The target is the little finger domain-containing protein of the bacterial Y-family DNA polymerases.

Target sequence: MKQEKNTVQFSEIRSKGCNDIEMLERFLHGIVETATSKLRQRKLKTTEISIRLVHAKSENRLPLEFTFSIKPTSSSVIIYTEVINRFKECYTGGGIQGFTIQFDKNTLASA

Starting binder sequence: NLSEKDIRKIVKEAKKFKQKDFKDLPILAAKIVLTAEKNGIDIDPQSESFKKLMELVAKEKYGDKAKEAVEEIEKMLSQ

This is the structural model for those sequences.
């Protein structure tokens, strides 16, 4: 199975960790907005979203990743709502330096 | 789809959210959807009902800047 033909990925990793939930909400939104813009530019809708959390080195933690399915969409609001909800469910504190978002099982959008 | 009772409850809860900057409107929108889900209300963020709900919240939250907020909401929902 070829995963990379339609895969859309975007990553941003900063030099310092952030543990302020309001700043992390904005950071994650910016990542989602950029990534969903790439979907729309390619006229794609995604059905599978993966998020990888990159902790600050001082946290001595390996990256965590979670993956979930969604009804086909390229909407920033819809995707951000699902992503932020799951991030808050798994985030236990500590400095986050970055996120990688990946869209898989993408389909051509109508119109 | 959204009753007046449900709308008033969501608007009342949304007034408590700390988002003040127009750049935070997508975060506010996500919080509103998640709040509705916790109350058993399934909202489609792409629906006209959700657009109208966001406009009501904007009037409550932004006062005299509500017109500017409505413009940002329309931009946000078109993406």
């Amino acid at each position: 199975m070829k995963q990379e033909k339609n895969t859309v990925q975007f990553s941003e990793i900063r030099s310092k960790g952030c543990n302020d939930i309001e700043m992390l909400e904005r950071f994650l939104h910016g990542i989602v907005e950029t990534a969903t813009s790439k979907l729309r530019q390619r006229k794609l809708k995604t059905t599978e979203i993966s998020i990888r959390l990159v902790h600050a080195k001082s946290e001595n933690r390996l990256p965590l990743e979670f993956t979930f399915s969604i009804k086909p969409t390229s909407s920033s609001v819809i995707i951000y709502t699902e992503v932020i909800n799951r991030f808050k469910e798994c985030y236990t504190g500590g400095g986050i330096q970055g996120f990688t978002i990946q869209f898989d099982k993408n389909t051509l959008a109508s119109a | 789809n959204l009753s007046e009772k449900d709308i008033r409850k969501i608007v009342k809860e949304a007034k408590k959210f700390k988002q003040k900057d127009f750049k935070d409107l997508p975060i506010l929108a996500a919080k509103i959807v998640l709040t509705a889900e916790k109350n058993g209300i399934d909202i489609d963020p792409q629906s006209e009902s959700f657009k109208k709900l966001m406009e009501l919240v904007a009037k409550e939250k932004y006062g005299d800047k509500a017109k500017e907020a409505v413009e940002e909401i329309e931009k946000m929902l078109s993406q």

All structures and binding outcomes described here are computed predictions, and none has been measured in an experiment.

The first design carries p.Ile27Met/p.Pro45Tyr, and its predicted binding is greatly reduced. In the starting binder, Ile27 in helix 3 lies against target Glu25, Arg26 and Tyr80, while the binder's loop residue Pro45 rests on target Val77 and Ile78. The variant cannot be placed on the target with confidence. A more flexible side chain at 27 or a bulky ring at 45 could disturb this packing, but the two effects cannot be separated. The starting binder remains the parent sequence, from which new designs are made and against which they are compared.

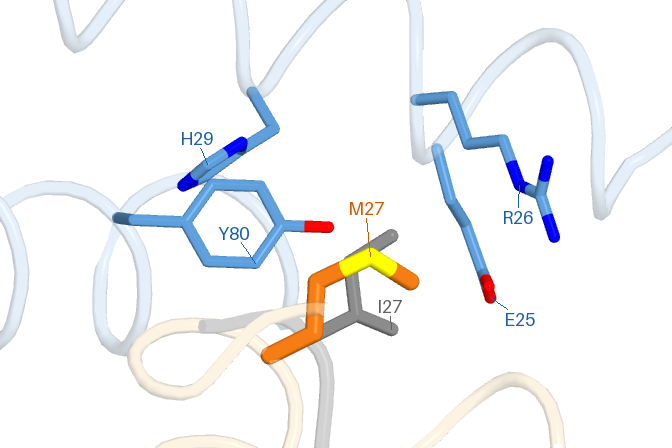
Binder p.Ile27Met is shown with the old side chain in gray, the new one in orange, and target Glu25, Arg26, His29 and Tyr80 in blue. The close-ups each come from a single predicted structure, whose polar contacts are dashed; the text counts only contacts that most of the models share.

The replacement p.Lys31Arg, in helix 3, is predicted to be very harmful. Binder Lys31 forms a salt bridge with target Glu25 and sits near the like charge of target Lys88. Arginine keeps the positive charge, yet no reliable complex emerges, so there are no new contacts to explain the loss.

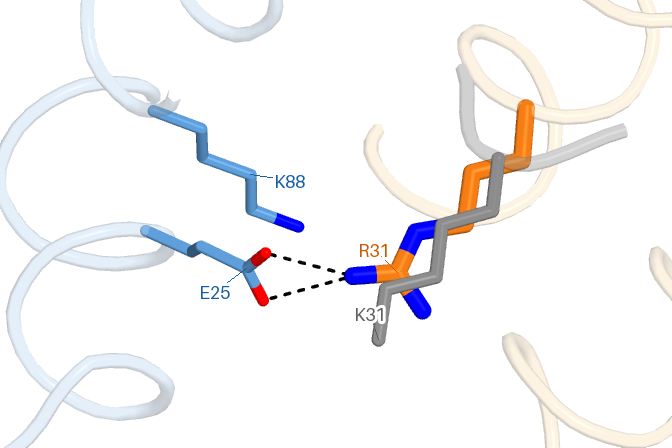
Binder p.Lys31Arg is shown with target Glu25 and Lys88.

With p.Ala30Lys, the design is predicted to bind much more weakly. The methyl group of binder Ala30, in helix 3, fits against target Tyr80 and Thr81, whereas the lysine variant has no dependable placement. A long, charged side chain probably lacks room where the helices meet.

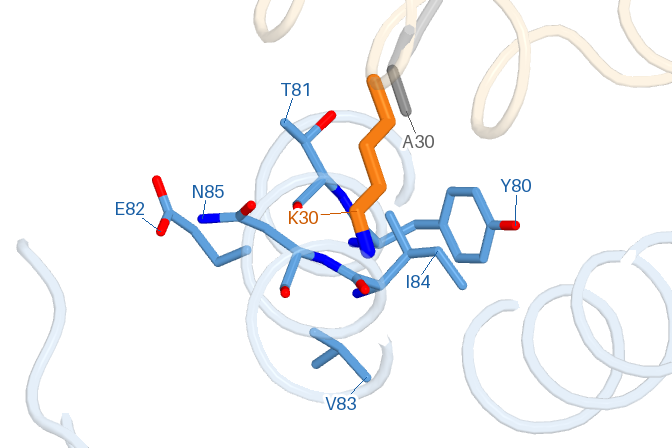
Binder p.Ala30Lys is overlaid on the parent sequence's pose, beside target Tyr80, Thr81, Ile84 and Asn85.

The loop replacement p.Gln46Tyr sharply reduces predicted binding. Both side chains contact target Ile78. Elsewhere, binder Ile27 trades target Glu25 for His29, binder Leu34 leaves target Thr81, and binder helix 5 gains contacts with target Ser75 and Val77. These mixed changes do not readily account for so large a decline.

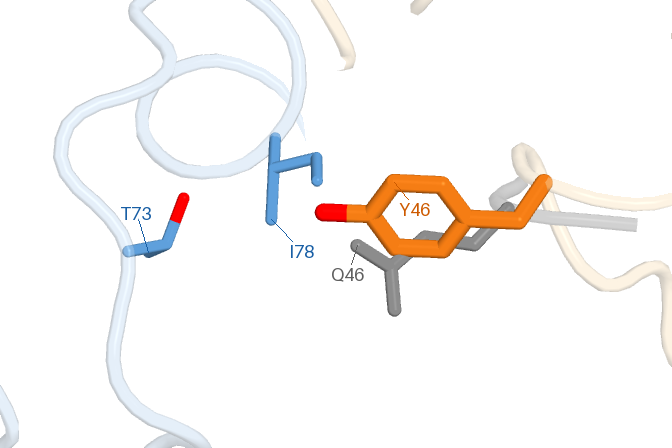
Binder p.Gln46Tyr is shown near target Thr73 and Ile78, with the earlier binder overlaid on the new pose.

The pair p.Asp24Glu/p.Pro26Val is predicted to be highly harmful. In the parent sequence, loop residue Asp24 makes a salt bridge with target Arg26, and binder Pro26, early in helix 3, lies against target His29. The variant's binding geometry is uncertain. Lengthening the acid or removing the rigid proline ring might unsettle this end of the helix, but neither replacement is isolated here.

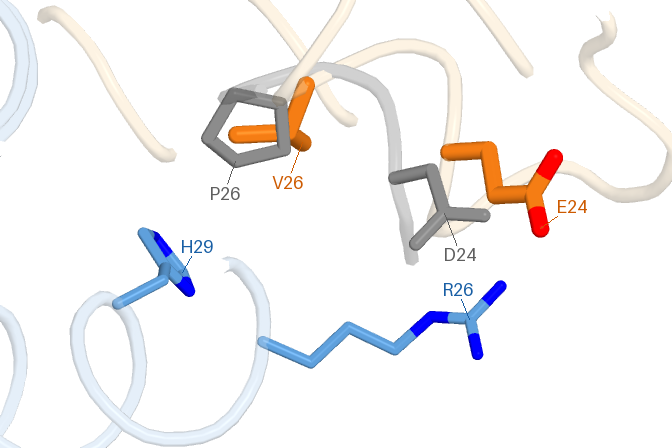
Binder p.Asp24Glu/p.Pro26Val is overlaid on the parent sequence's pose, beside target Arg26 and His29.

For p.Ile27Trp, predicted binding is much reduced. Tryptophan keeps isoleucine's contacts with target Glu25, Arg26 and Tyr80 and adds His29, but the binder shifts. Binder Pro26 leaves target His29, binder Ala30 leaves target Thr81, and binder Lys31 loses its salt bridge. The large indole appears to displace helix 3, and new contacts with target Arg40, Ile84 and Asn85 evidently do not compensate.

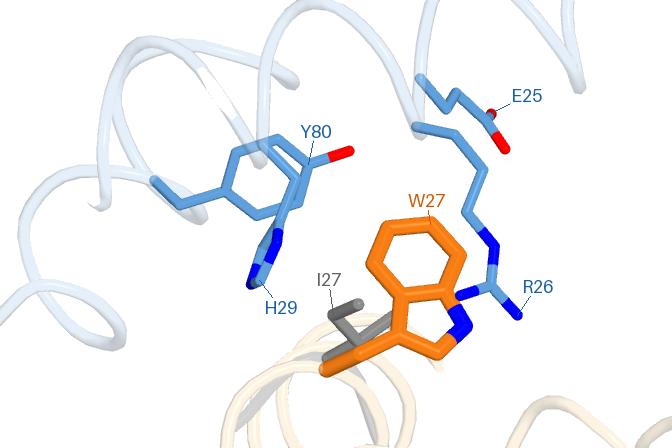
Binder p.Ile27Trp is shown among target Glu25, Arg26, His29 and Tyr80, with the earlier binder overlaid on the new pose.

With p.Lys61Leu/p.Met76Glu, the design is predicted to bind more tightly. Binder position 61, in helix 4, has no persistent target contact with either side chain. In helix 5, binder Glu76 retains methionine's packing against target Val77 and adds a hydrogen bond from its own backbone to target Ser75. The binder also moves: its Pro26 gains target Val77 and Tyr80, and its Ile27 exchanges target Glu25 for His29. Binder Ala30 parts from target Thr81, and the salt bridge from binder Lys31 to target Glu25 breaks.

Better seating on the target's hydrophobic helix surface may outweigh the lost ion pair, although neither replacement can be credited alone. Both are carried forward in the new parent sequence.

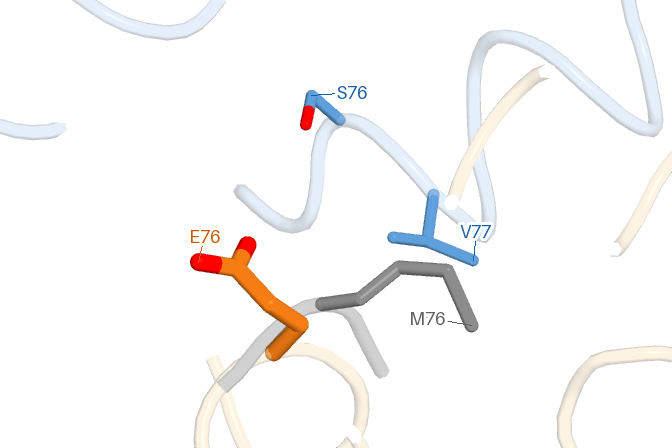
Binder p.Met76Glu is shown near target Ser76 and Val77, with the earlier binder overlaid on the new pose.

The replacement p.Leu34Ser, in helix 3, is predicted to be helpful. Binder Leu34 now only grazes target Asn85 and Lys88, and serine makes no lasting contact. No new interaction explains the gain, though a small polar group may suit this polar edge better than a poorly buried leucine. Ser34 joins Leu61 and Glu76 in the parent sequence.

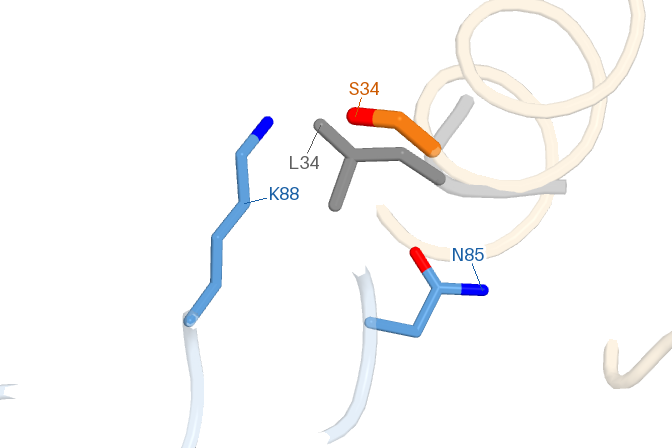
Binder p.Leu34Ser is shown with target Asn85 and Lys88.

For p.Gln46Phe, predicted binding is reduced. In the current pose, binder Gln46 lies against target Ile70, Lys71 and Ile78 and hydrogen bonds to the Lys71 backbone. Phenylalanine keeps that packing and reaches target Thr73, but its ring cannot form the hydrogen bond. Neighbouring binder Pro45 also loses target Thr81, suggesting that the ring costs both a polar contact and some of the loop's fit.

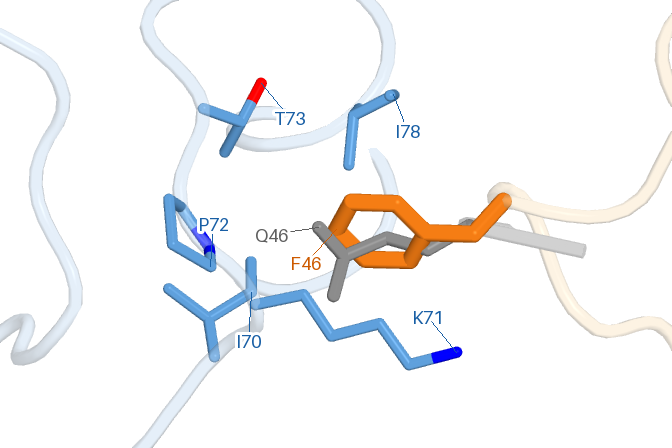
Binder p.Gln46Phe is shown with target Ile70, Lys71, Thr73 and Ile78.

In the same loop, p.Pro45Leu is predicted to weaken binding greatly. Proline contacts target Thr81 and Glu82, while leucine contacts target Val77, Ile78 and Thr81. Helix 3 gains some packing, but binder Pro26 loses target Tyr80 and binder Lys31 approaches the like charge of target Lys88. Proline's constraint on the loop may be worth more than leucine's added hydrophobic surface.

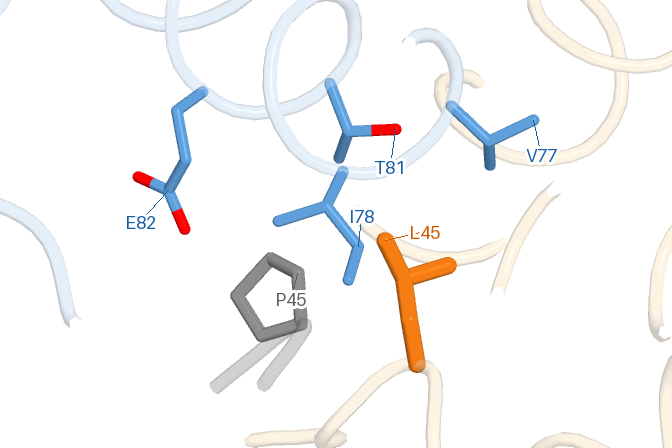
Binder p.Pro45Leu is shown with target Val77, Ile78, Thr81 and Glu82.

The design carrying p.Pro26Val alone is predicted to bind far more weakly. Valine preserves proline's contacts with target His29, Val77 and Tyr80 and adds Ser76. However, binder Asp24 loses target His29 and binder Ile27 loses target Tyr80. Proline is well suited to the first turn of a helix, and here it probably helps position its neighbours as well as making contacts itself.

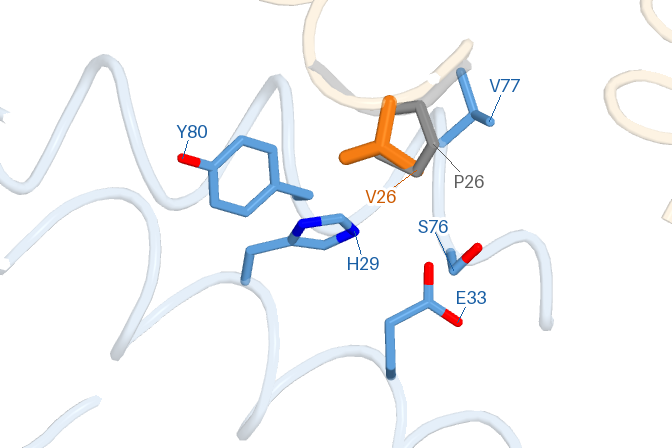
Binder p.Pro26Val is shown with target His29, Ser76, Val77 and Tyr80.

Applied to the current parent sequence, p.Lys31Arg reduces predicted binding. Binder Lys31 no longer engages the target consistently, and arginine restores a salt bridge with target Glu25. The contacts do not explain the decline, which shows that an added ion pair need not improve a prediction.

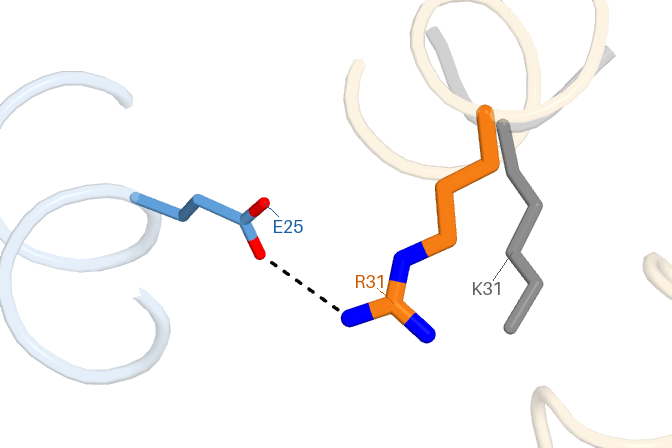
Binder p.Lys31Arg is shown with target Glu25.

At the start of helix 3, p.Leu25Tyr is predicted to be very harmful. Leucine and tyrosine each make only glancing contact with target Val77, so the interface offers no clear cause. Leucine may instead matter for packing within the binder.

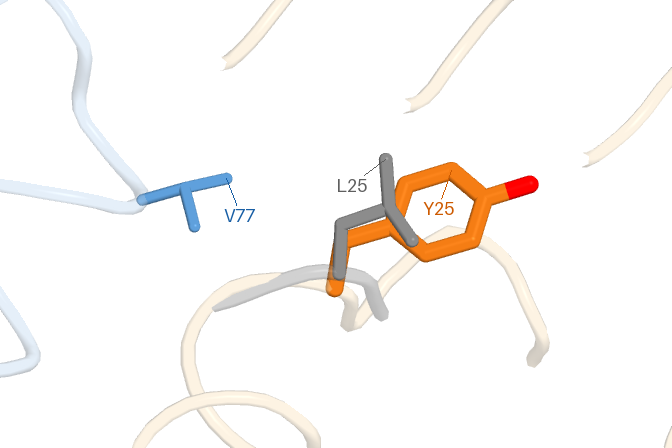
Binder p.Leu25Tyr is shown with target Val77.

With p.Gln79Ala, at the binder's C terminus, predicted binding is reduced. Alanine still rests against target Ser75, and its backbone still hydrogen bonds to target Thr73, but the bond between its backbone and that of target Ser74 disappears. The glutamine side chain may help hold the terminus in register with this target loop.

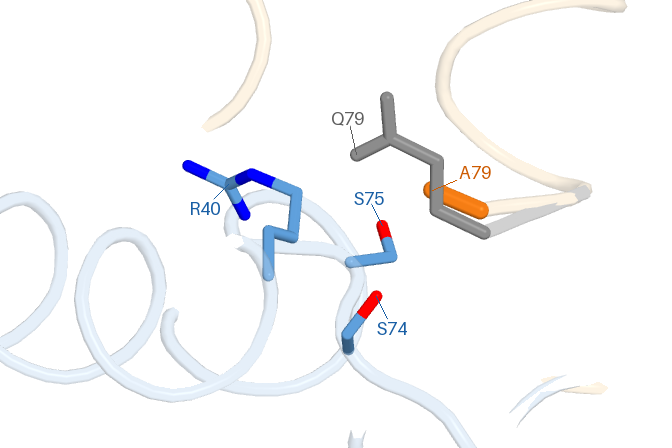
Binder p.Gln79Ala is shown with target Arg40, Ser74 and Ser75.

The design with p.Gln46Tyr/p.Ser78Ala is predicted to bind more weakly. Binder Tyr46 keeps a hydrogen bond to the target Lys71 backbone and packing against target Lys71 and Ile78, while exchanging target Ile70 for Thr73. Binder position 78, in helix 5, just brushes target Lys45 as either serine or alanine. Hydrogen bonds form elsewhere, but binder Asp24 loses target His29 and binder Pro45 loses target Glu82. The two effects cannot be separated, but the result suggests that hydrogen bonding may not be all that glutamine supplies at 46.

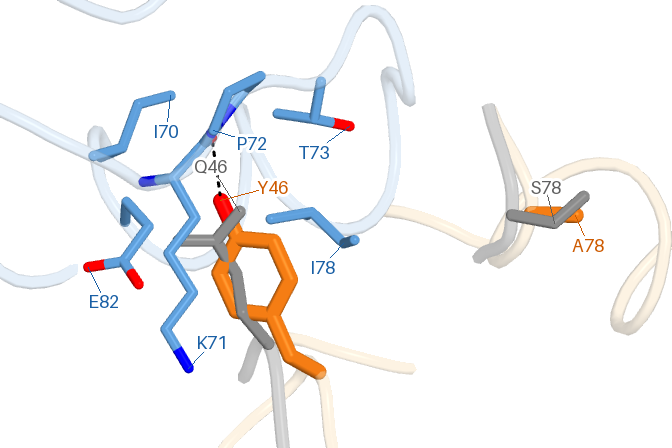
Binder p.Gln46Tyr/p.Ser78Ala is shown with target Ile70, Lys71, Thr73, Ile78 and Glu82.

The replacement p.Leu25Val greatly reduces predicted binding. Valine makes fuller contact with target Val77 than leucine does, and the binder gains interactions with target Arg26, Arg40 and Ser76, so the contacts leave the loss unexplained. Since both a larger and a smaller side chain fare poorly, leucine's particular shape may support the start of helix 3.

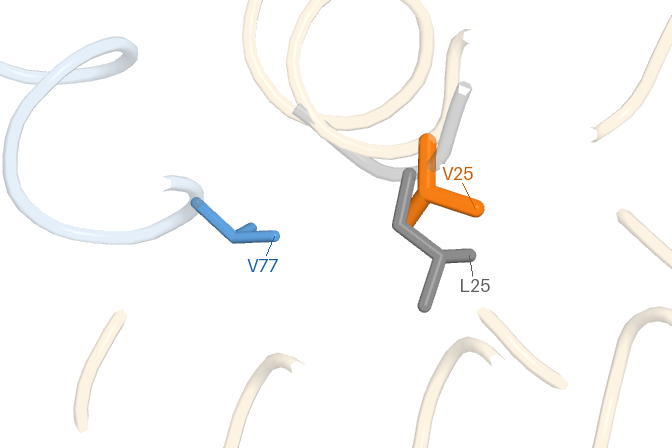
Binder p.Leu25Val is shown with target Val77.

The pair p.Lys5Glu/p.Gln46Phe is predicted to be harmful. Binder position 5, in helix 1, has no sustained target contact with either charge. Binder Phe46 again adds target Thr73 and gives up the hydrogen bond to target Lys71, while binder Pro45 trades target Thr81 for Ile78. The outcome resembles that of p.Gln46Phe alone, with no sign that the charge reversal offsets it.

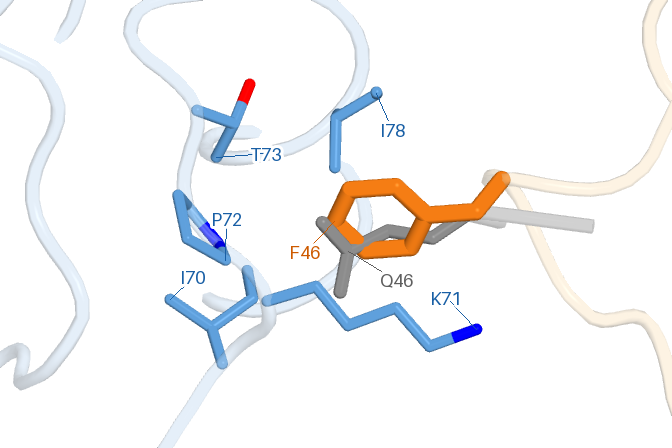
Binder p.Gln46Phe is shown beside target Ile70, Lys71, Pro72, Thr73 and Ile78.

The best design overall carries p.Leu34Ser/p.Lys61Leu/p.Met76Glu. Its predicted binding is much improved over that of the starting binder, and its interface is modelled with confidence.

Final binder sequence: NLSEKDIRKIVKEAKKFKQKDFKDLPILAAKIVSTAEKNGIDIDPQSESFKKLMELVAKELYGDKAKEAVEEIEKELSQ

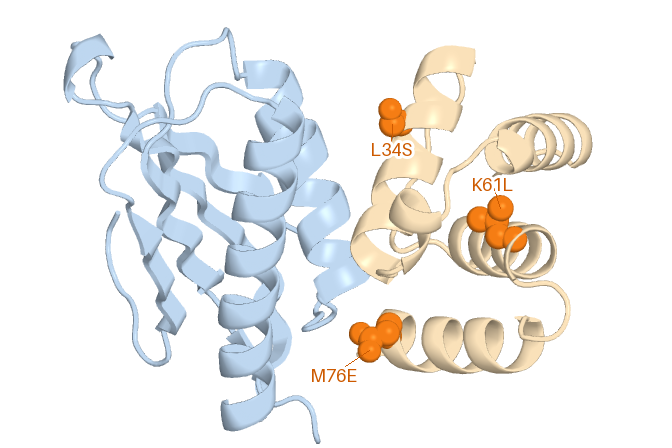
The whole final complex is shown with the target in pale blue, the binder in pale orange, and the side chains that differ from the start as orange spheres.

The predictions favor a binder that covers target His29, Val77, Tyr80 and Thr81 with compact nonpolar side chains. Binder Pro26, Ile27, Ala30 and Val33 supply these from helix 3, with binder Asp24 also touching target His29. In the following loop, the favored residues are a rigid Pro45 against target Thr81 and Glu82, and a slender, polar Gln46 that bonds to the target Lys71 backbone. Near the binder's C terminus, Glu76 and Leu77 together cover target Val77 and Ile78, while the backbones of binder Glu76 and Gln79 hydrogen bond to the target loop from Thr73 to Ser75, with glutamine preferred to alanine at 79. At the interface edge, the binder fares better with serine than leucine at 34 and with leucine retained at 25. Its Leu61 and Glu76 are supported only as a pair.

The predictions disfavor added bulk at binder positions 27 and 30, aromatic rings at 46, arginine at 31, and the loss of proline at 26 or 45. Extra contacts or a restored salt bridge do not in themselves improve predicted binding, which appears to depend more on keeping helix 3, the loop and the C terminus seated together.